# Designing a minibinder for an Arthrobacter Phd/YefM antitoxin

The target is a type II toxin-antitoxin system Phd/YefM family antitoxin from Arthrobacter.

Target sequence: MSIVTHSRSATSSDLSRNPAQVFRAAEEGPVTITRRDGEPLTLVRSSTIEQEHDALRLAANLVAASLAPGEESFAERLLAPFPWLGFLPHEHRERFATEIVEVARACAAVSSFERLFVVLAEWRATAEAIAAGYTPDDQLDWLDDSETVADPRAGE

Starting binder: MITILEVQIKPIFFGRPRLFNLRLVFQRDDGPVIEIHTYIEFPPDQPFDKENIKKEVKKVLRRILERL

Predicted starting complex, target first:
């Protein structure tokens, strides 16, 4: 019997009798393990915990930059946690600072932080393009002839 | 013109089955080669065929360069 989305909990007896089924359920989302004589425990993929810790560190960096006393702007304070911002012109750093706050607010509202990580990575990539000498005035035509594409399922 | 030289897409280990690591290498004809590491997310139920992968990779690169 699957204990996937219909049952996000299992008893300690279920874990003892059929551990593989409980582990499979935990790979799809957190599973509450209930016990007669103790506080429930949560079985969850370790990467989920690491992602949550990374999101908290990012949020803490944004709050610290927002609340720090002194004369530096919020955008200037972000250079400490994100030194690659130094490749961006002042206008781009201001746009980044505005966007990252808006995205963080939205992520907090739905308790999902993947978009925050994506936006951050894309801004870093823009900074790398500027560092490599690309400019806003470049005419960008797409030439597909030399494209190499890997199957996204490869490497599992 | 921008030539995409290499695309590598690898699974990530946390929660989103349609979100992947993306390594992208590209070059303008007279500019330096750039290697970036970012993410790519495919729409739900979109098949992982060559045309769809190319389409989604181009969207990511366009977003990055549009910020310039």
């Amino acid at each position: 019997m699957s204990i996937v989305t219909h049952s996000r909990s299992a008893t300690s007896s279920d874990l003892s009798r059929n551990p593989a089924q409980v582990f499979r359920a935990a790979e799809e989302g957190p599973v509450t393990i209930t016990r007669r004589d103790g506080e429930p425990l949560t079985l969850v993929r370790s990467s989920t915990i690491e992602q949550e810790h990374d999101a908290l560190r990012l949020a803490a960096n944004l709050v610290a930059a927002s609340l720090a006393p002194g004369e530096e702007s919020f955008a200037e304070r972000l250079l400490a946690p994100f030194p690659w911002l130094g490749f961006l012109p002042h206008e781009h750093r201001e746009r980044f600072a505005t966007e990252i706050v808006e995205v963080a607010r939205a992520c907090a509202a739905v308790s999902s932080f993947e978009r925050l990580f994506v936006v951050l990575a894309e801004w870093r990539a823009t900074a790398e393009a500027i560092a490599a000498g690309y400019t806003p005035d470049d005419q960008l035509d797409w030439l597909d002839d030399s494209e190499t594409v890997a199957d996204p399922r490869a490497g599992e | 013109m921008i030539t995409i030289l290499e695309v590598q897409i690898k699974p990530i280990f946390f929660g989103r089955p349609r979100l992947f690591n993306l390594r992208l290498v590209f070059q303008r004809d007279d500019g330096p080669v750039i290697e970036i590491h970012t993410y790519i997310e495919f729409p739900p139920d979109q098949p992982f065929d060559k045309e769809n992968i190319k389409k989604e990779v181009k969207k990511v690169l366009r977003r990055i360069l549009e910020r310039l």

All structures here are computer models, and every effect on binding is predicted by scoring them, not measured.

## The binder's helix and its neighbors

Q: Binder L5, in the first strand, grazes target S146, while helical I64 nestles against target E122, A125 and T126. What do L5->M and I64->T do?

A: The calculation strongly disfavors them and finds no reliable pose, so the starting binder remains the best design so far. Threonine may be too small and polar to replace I64.

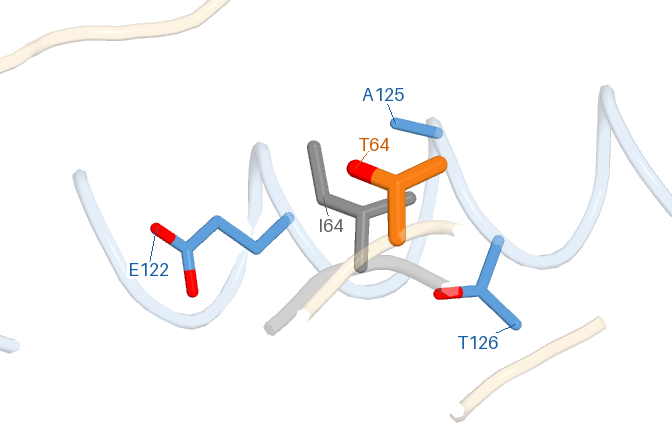
I64->T overlaid on the earlier pose near target E122, A125 and T126, with the old side chain gray, the new orange and target residues blue. These views use one predicted model apiece and draw its polar contacts as dashes; a bond that most other predictions lack is treated as absent in the text.

Q: In the helix, K58 rests on target W142, whereas K50 and E66 make no lasting contact. How about K50->E, K58->R and E66->R?

A: Together they are predicted to boost binding, and this becomes the best design so far, the base for further variants. R58 stays on W142, and binder R28 gains a salt bridge to target D138. Arginine's flat tip may suit the tryptophan ring, though no substitution is isolated.

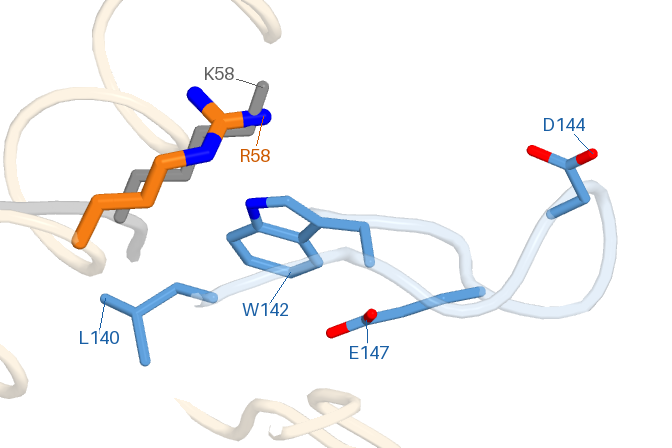
K58->R with target L140, W142, D144 and E147.

Q: Strand residues Q27 and H37 brush target Y134 and A121, respectively, and helical R63 pairs with target E122. What follows from Q27->N, H37->M and R63->Q?

A: This is a far poorer predicted binder, with no dependable pose. Neutral glutamine cannot form R63's salt bridge, a plausible cause.

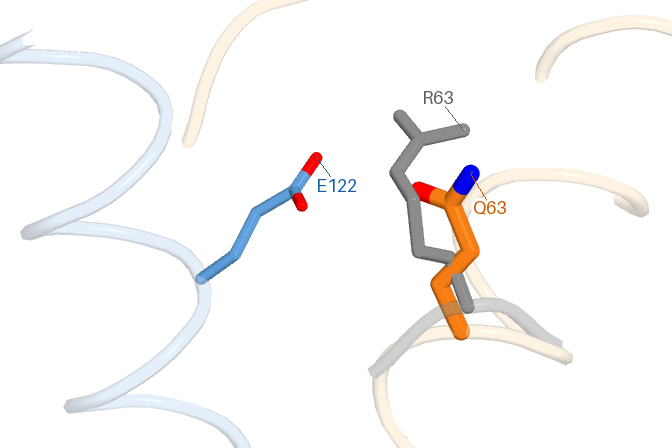
R63->Q overlaid on the earlier pose near target E122.

Q: Beyond I64 and its patch around target A125, terminal L68 lies against target I130, Y134, T135 and P136. Does I64->A with L68->F help?

A: The pair is predicted to be very damaging, and no convincing complex emerges. Alanine may leave a gap, or phenylalanine may crowd its site.

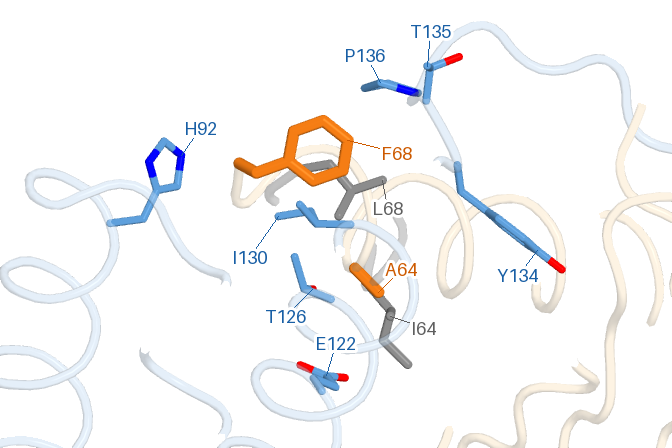
L68->F and I64->A with target H92, E122, T126, I130, Y134, T135 and P136.

Q: Loop residue G15 hydrogen-bonds to target E114, strand residue R28 engages target G133, Y134 and D138, and helical R67 meets target H92, E122, W123 and T126. What about G15->P, R28->K and R67->E?

A: The variant is far inferior by the score, and its placement is uncertain. Glutamate at 67 would face acidic E122, and proline restricts the backbone, so there are several suspects.

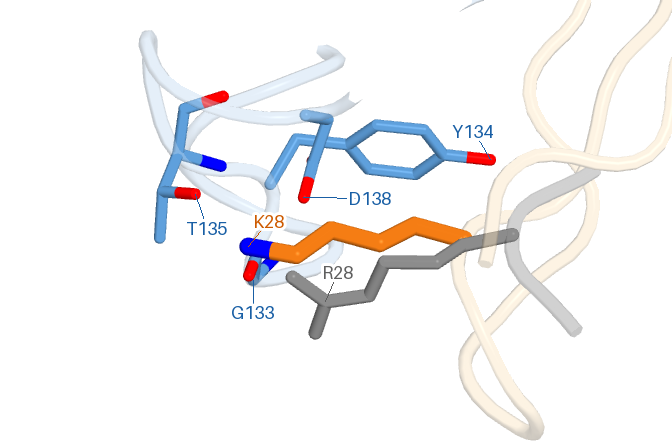
R28->K overlaid on the earlier pose near target G133, Y134, T135 and D138.

## Around target Y134 and W142

Q: Loop residue G31 has no stable partner, and helical K54 touches target W142. What comes of G31->L and K54->H?

A: The calculation favors them, and both enter the best design so far. L31 reaches target G133 and Y134, probably adding useful nonpolar surface, while H54 keeps W142. Binder R28 exchanges its links to target G133 and D138 for a hydrogen bond to T135.

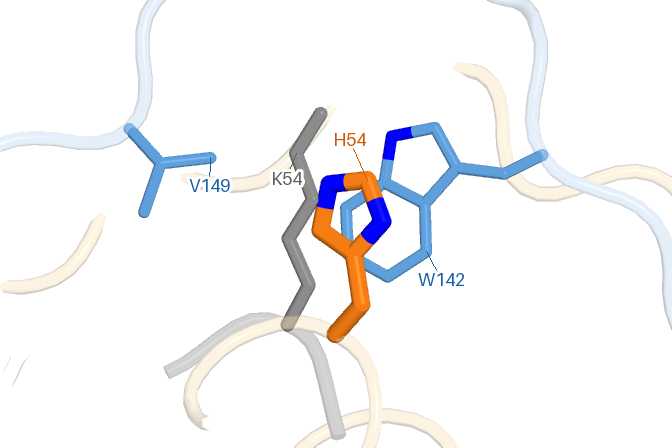
K54->H with target W142 and V149.

Q: F26, in the second strand, leans on target Y134, and helical L65 skims target L140. Do F26->H and L65->Y change anything?

A: They are predicted to be tolerated, without gain, and are not kept. H26 nearly leaves Y134, while Y65 meets both Y134 and L140, so the effects may cancel.

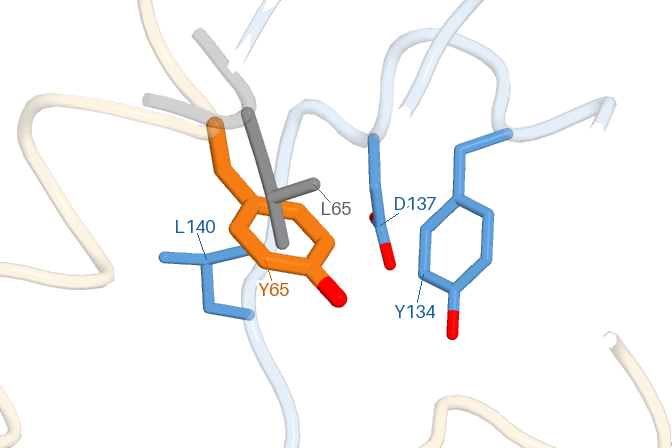
L65->Y with target Y134, D137 and L140.

Q: Strand residues I9 and F20 flank target P152, while helical R62 touches target L140 and bonds to the backbone of D138. How do I9->L, F20->W and R62->T fare?

A: Predicted binding is essentially unchanged, so they are set aside. L9 and W20 still cover P152, with W20 also reaching target R153. T62 retains L140 but loses the hydrogen bond, which appears dispensable here.

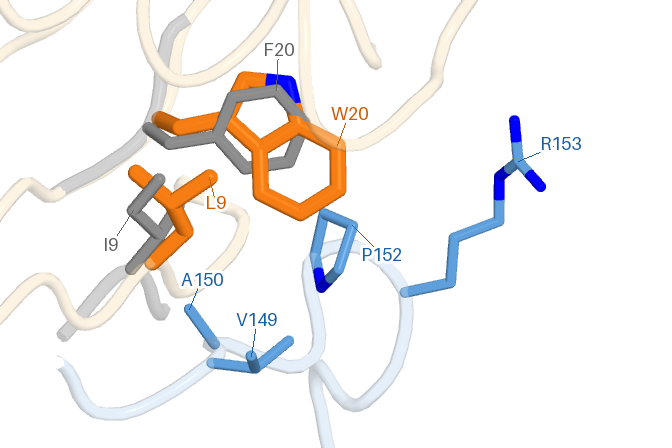
I9->L and F20->W with target V149, A150, P152 and R153.

Q: Strand residue I4 pairs its backbone with target D141 and L143. Both it and helical V57 touch target W142, and loop residue F13 meets target R45. What happens with I4->M, F13->M and V57->F?

A: They are predicted to diminish binding sharply. W142 stays covered, but M4 swaps the backbone pairing for a bond to target S146, and M13 leaves R45. Isoleucine's preference for strands may have supported that pairing.

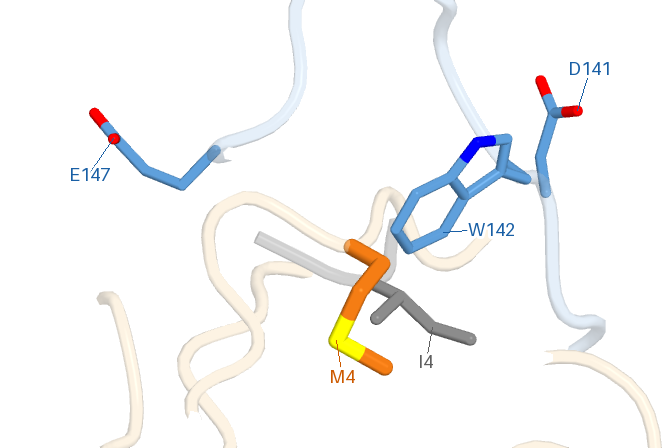
I4->M with target D141, W142 and E147.

## The helix and the first strand

Q: L31 touches target G133 and Y134, H54 touches W142, and R67 forms salt bridges with target E99 and E122. Where do L31->G, H54->K and R67->E lead?

A: The result is strongly disfavored by the calculation and lacks a trustworthy pose. The first two substitutions merely restore an earlier design that docked, which points to R67->E. Its negative charge is probably repelled by the target's glutamates.

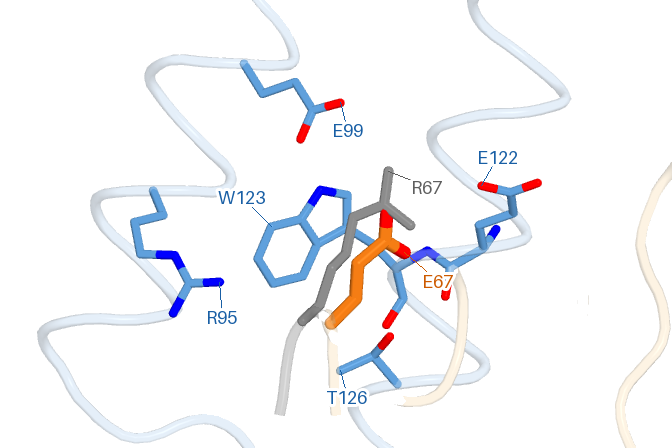
R67->E overlaid on the earlier pose near target R95, E99, E122, W123 and T126.

Q: Q27 grazes target Y134, R62 meets target D138 and L140, and I64 sits on target E122, A125 and T126. What of Q27->M, R62->T and I64->T?

A: Predicted binding falls steeply. M27 still grazes Y134, T62 hardly reaches L140, and T64 loses E122. Since R62->T was tolerated in other company, I64->T is the likelier cause.

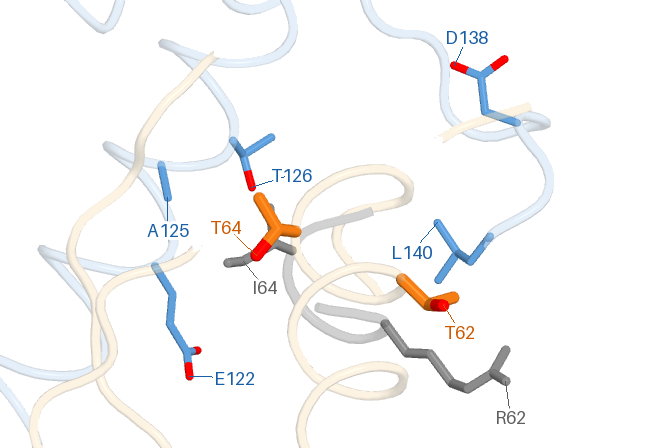
I64->T and R62->T with target E122, A125, T126, D138 and L140.

Q: Strand residue I2 touches target Y134 and L140 and pairs with the backbone of Q139 and D141. Loop residue F48 meets target R153, and R63 bridges to target E122. How do I2->K, F48->L and R63->Y score?

A: They are markedly inferior. L48 holds R153 and adds target P152, but K2 and Y63 both disengage. Losing the strand pairing and salt bridge together could explain it.

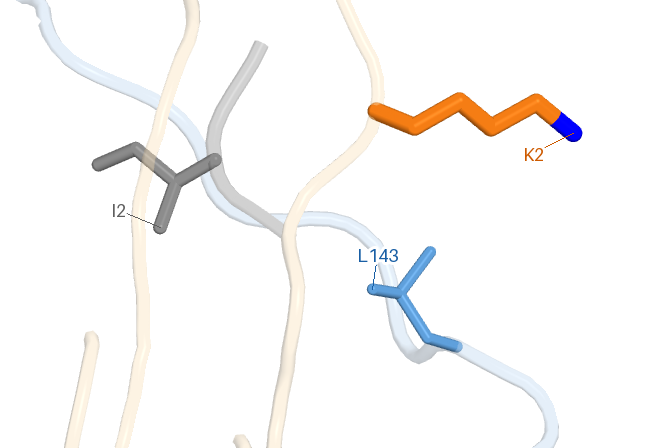
I2->K near target L143, with the old binder overlaid on the new pose.

Q: I4 lies on target W142, R62 on target L140, and R67 among target E99, E122 and W123. What about I4->T, R62->I and R67->V?

A: The set is predicted to be highly damaging, leaving no credible pose. Valine lacks R67's reach and charge, and threonine offers W142 less nonpolar surface.

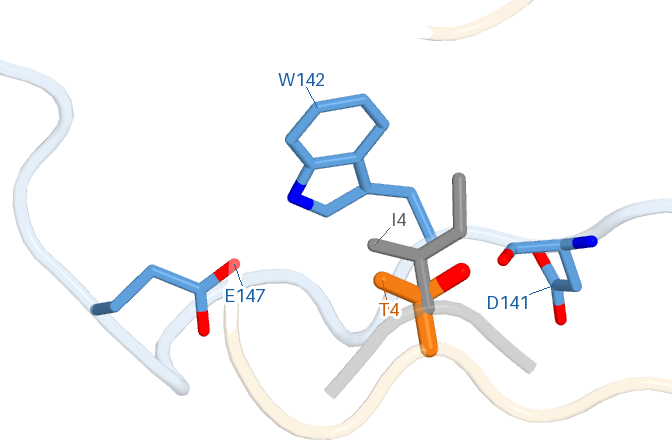
I4->T overlaid on the earlier pose near target D141, W142 and E147.

Q: H37 brushes target A121, H54 contacts target W142, and I64 covers the patch around target A125. What do H37->I, H54->W and I64->N bring?

A: They make a much poorer predicted binder. I37 still brushes A121, W54 moves to target V149, and N64 keeps only target E122. Every smaller or more polar replacement for I64 has fared badly, though always alongside other substitutions.

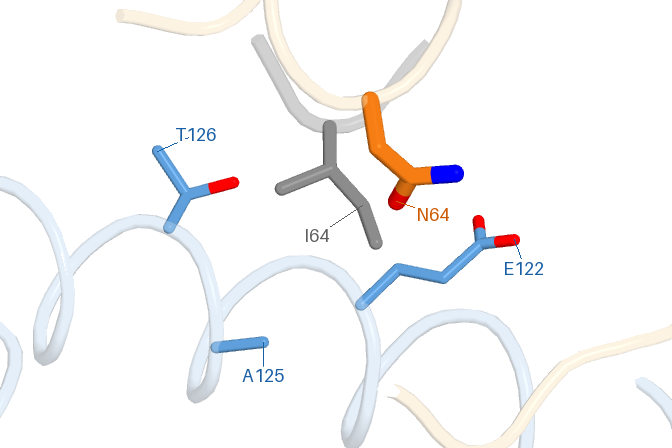
I64->N with target E122, A125 and T126.

## The strands and loops

Q: I9 rests on target P152, third-strand I36 on target A125, and V57 on target W142. How does the binder take I9->F, I36->G and V57->A?

A: The calculation heavily disfavors the variant and cannot place it reliably. Glycine and alanine remove nonpolar bulk, perhaps weakening the fold as well as the interface.

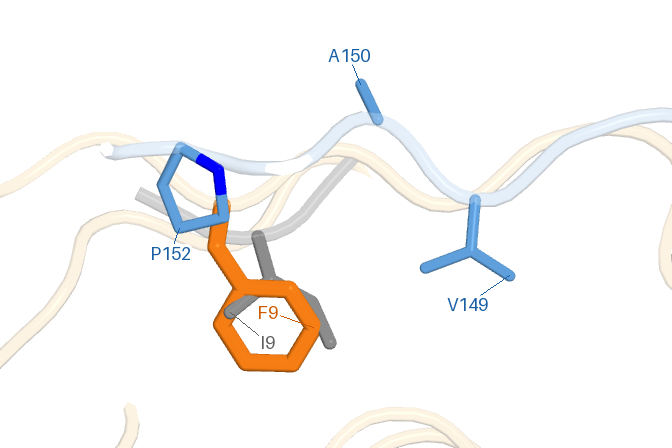
I9->F with target V149, A150 and P152.

Q: L5 bonds through its backbone to target S146, R28 engages target Y134 and T135, and F48 meets target R153. What do L5->F, R28->A and F48->Y yield?

A: This variant is inferior by the score. A28 keeps Y134 but loses T135, F5 and Y48 disengage, and binder I9 and F20 leave target P152. These scattered losses probably add up.

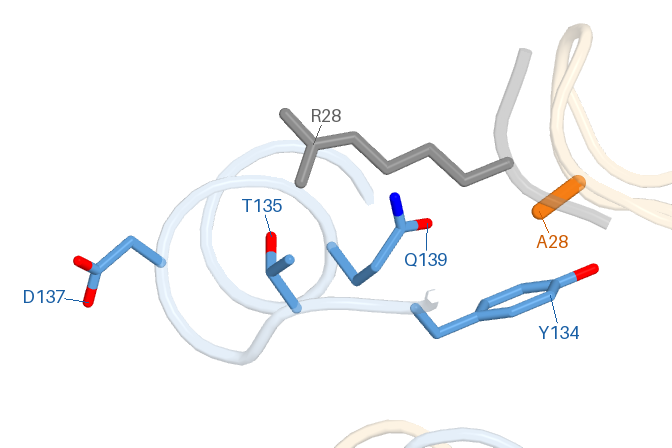
R28->A with target Y134, T135, D137 and Q139.

Q: I9 touches target P152, loop residue P17 has no regular partner, and strand residue L19 lies against target E114. What is the effect of I9->K, P17->W and L19->S?

A: They are predicted to diminish binding greatly. The pose moves, K9 bonds to the backbone of target A154, and neither W17 nor S19 holds a contact. Serine may be too short to reach E114.

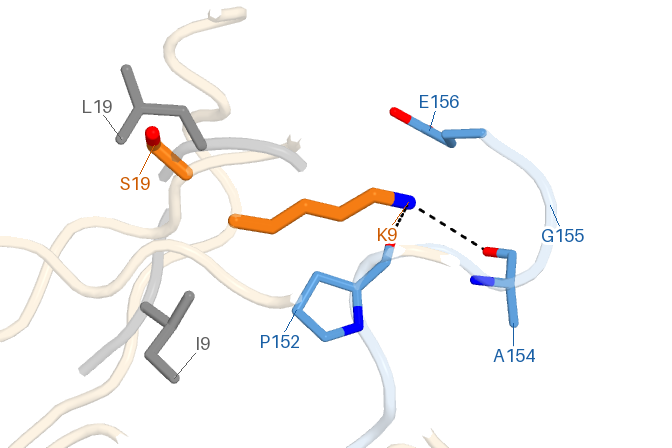
I9->K and L19->S near target P152, A154, G155 and E156, with the old binder overlaid on the new pose.

Q: Terminal M1 meets target D137 and D141, L19 touches target E114, and strand residue Y39 covers target F117, V118 and A121. What about M1->L, L19->K and Y39->T?

A: The combination is predicted to be advantageous and becomes the best design so far. L1 keeps D141, K19 adds a salt bridge to E114, and T39 only grazes V118. The binder shifts, bringing its I34 onto target A125 and E128 and its I36 onto A121. The charge pair and the new seating may both contribute.

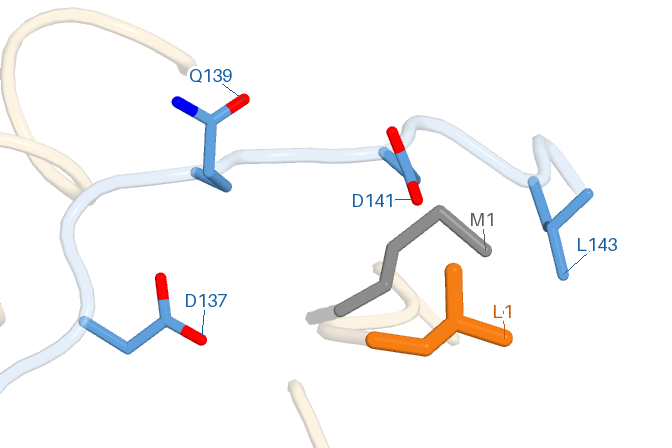
M1->L with target D137, Q139, D141 and L143.

Q: Q27 skims target Y134, R28 engages target Y134, T135 and D137, and helical L61 makes no lasting contact. How do Q27->L, R28->E and L61->I turn out?

A: They are far inferior by the score, with no reliable pose. Glutamate at 28 would replace attraction to D137 with repulsion, the likeliest explanation.

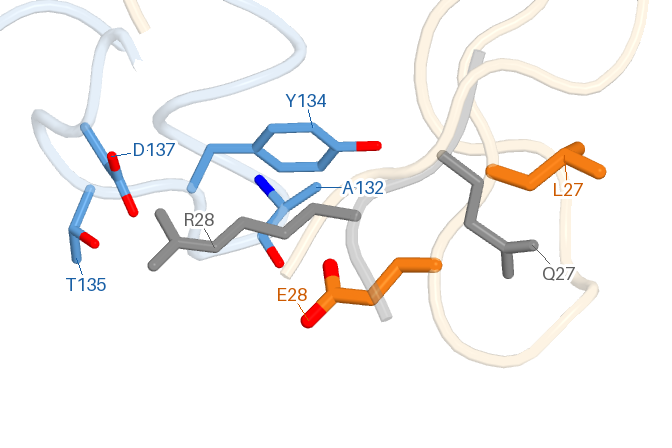
R28->E and Q27->L overlaid on the earlier pose near target A132, Y134, T135 and D137.

## The interface as a whole

The best design overall carries M1->L, L19->K, G31->L, Y39->T, K50->E, K54->H, K58->R and E66->R. It is a far better predicted binder than the start, with a confidently modelled interface.

Final binder: LITILEVQIKPIFFGRPRKFNLRLVFQRDDLPVIEIHTTIEFPPDQPFDEENIHKEVRKVLRRILRRL

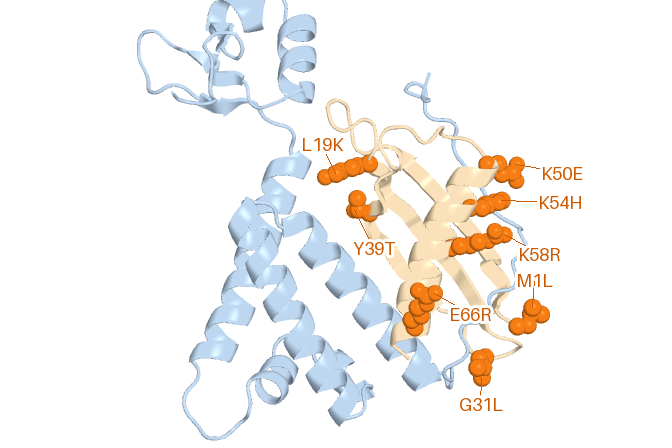
The final complex, with the target pale blue, the binder pale orange and side chains that differ from the start as orange spheres.

The predictions favor positive side chains facing the target's acidic ones: binder R67 at E99 and E122, R63 at E122, R28 at D137, and K19 at E114. They also favor nonpolar cover, with binder I34, I36 and I64 around target A125, I2, F26 and L31 on Y134, L68 by I130, and I4 beside R58 on W142.

Since substitutions came in groups, most single-position lessons are inferences. The calculations argue against negative charge at binder positions 28 and 67, uncharged residues at 63, smaller or polar side chains at 64, and stripping nonpolar bulk from 2, 4 and 36.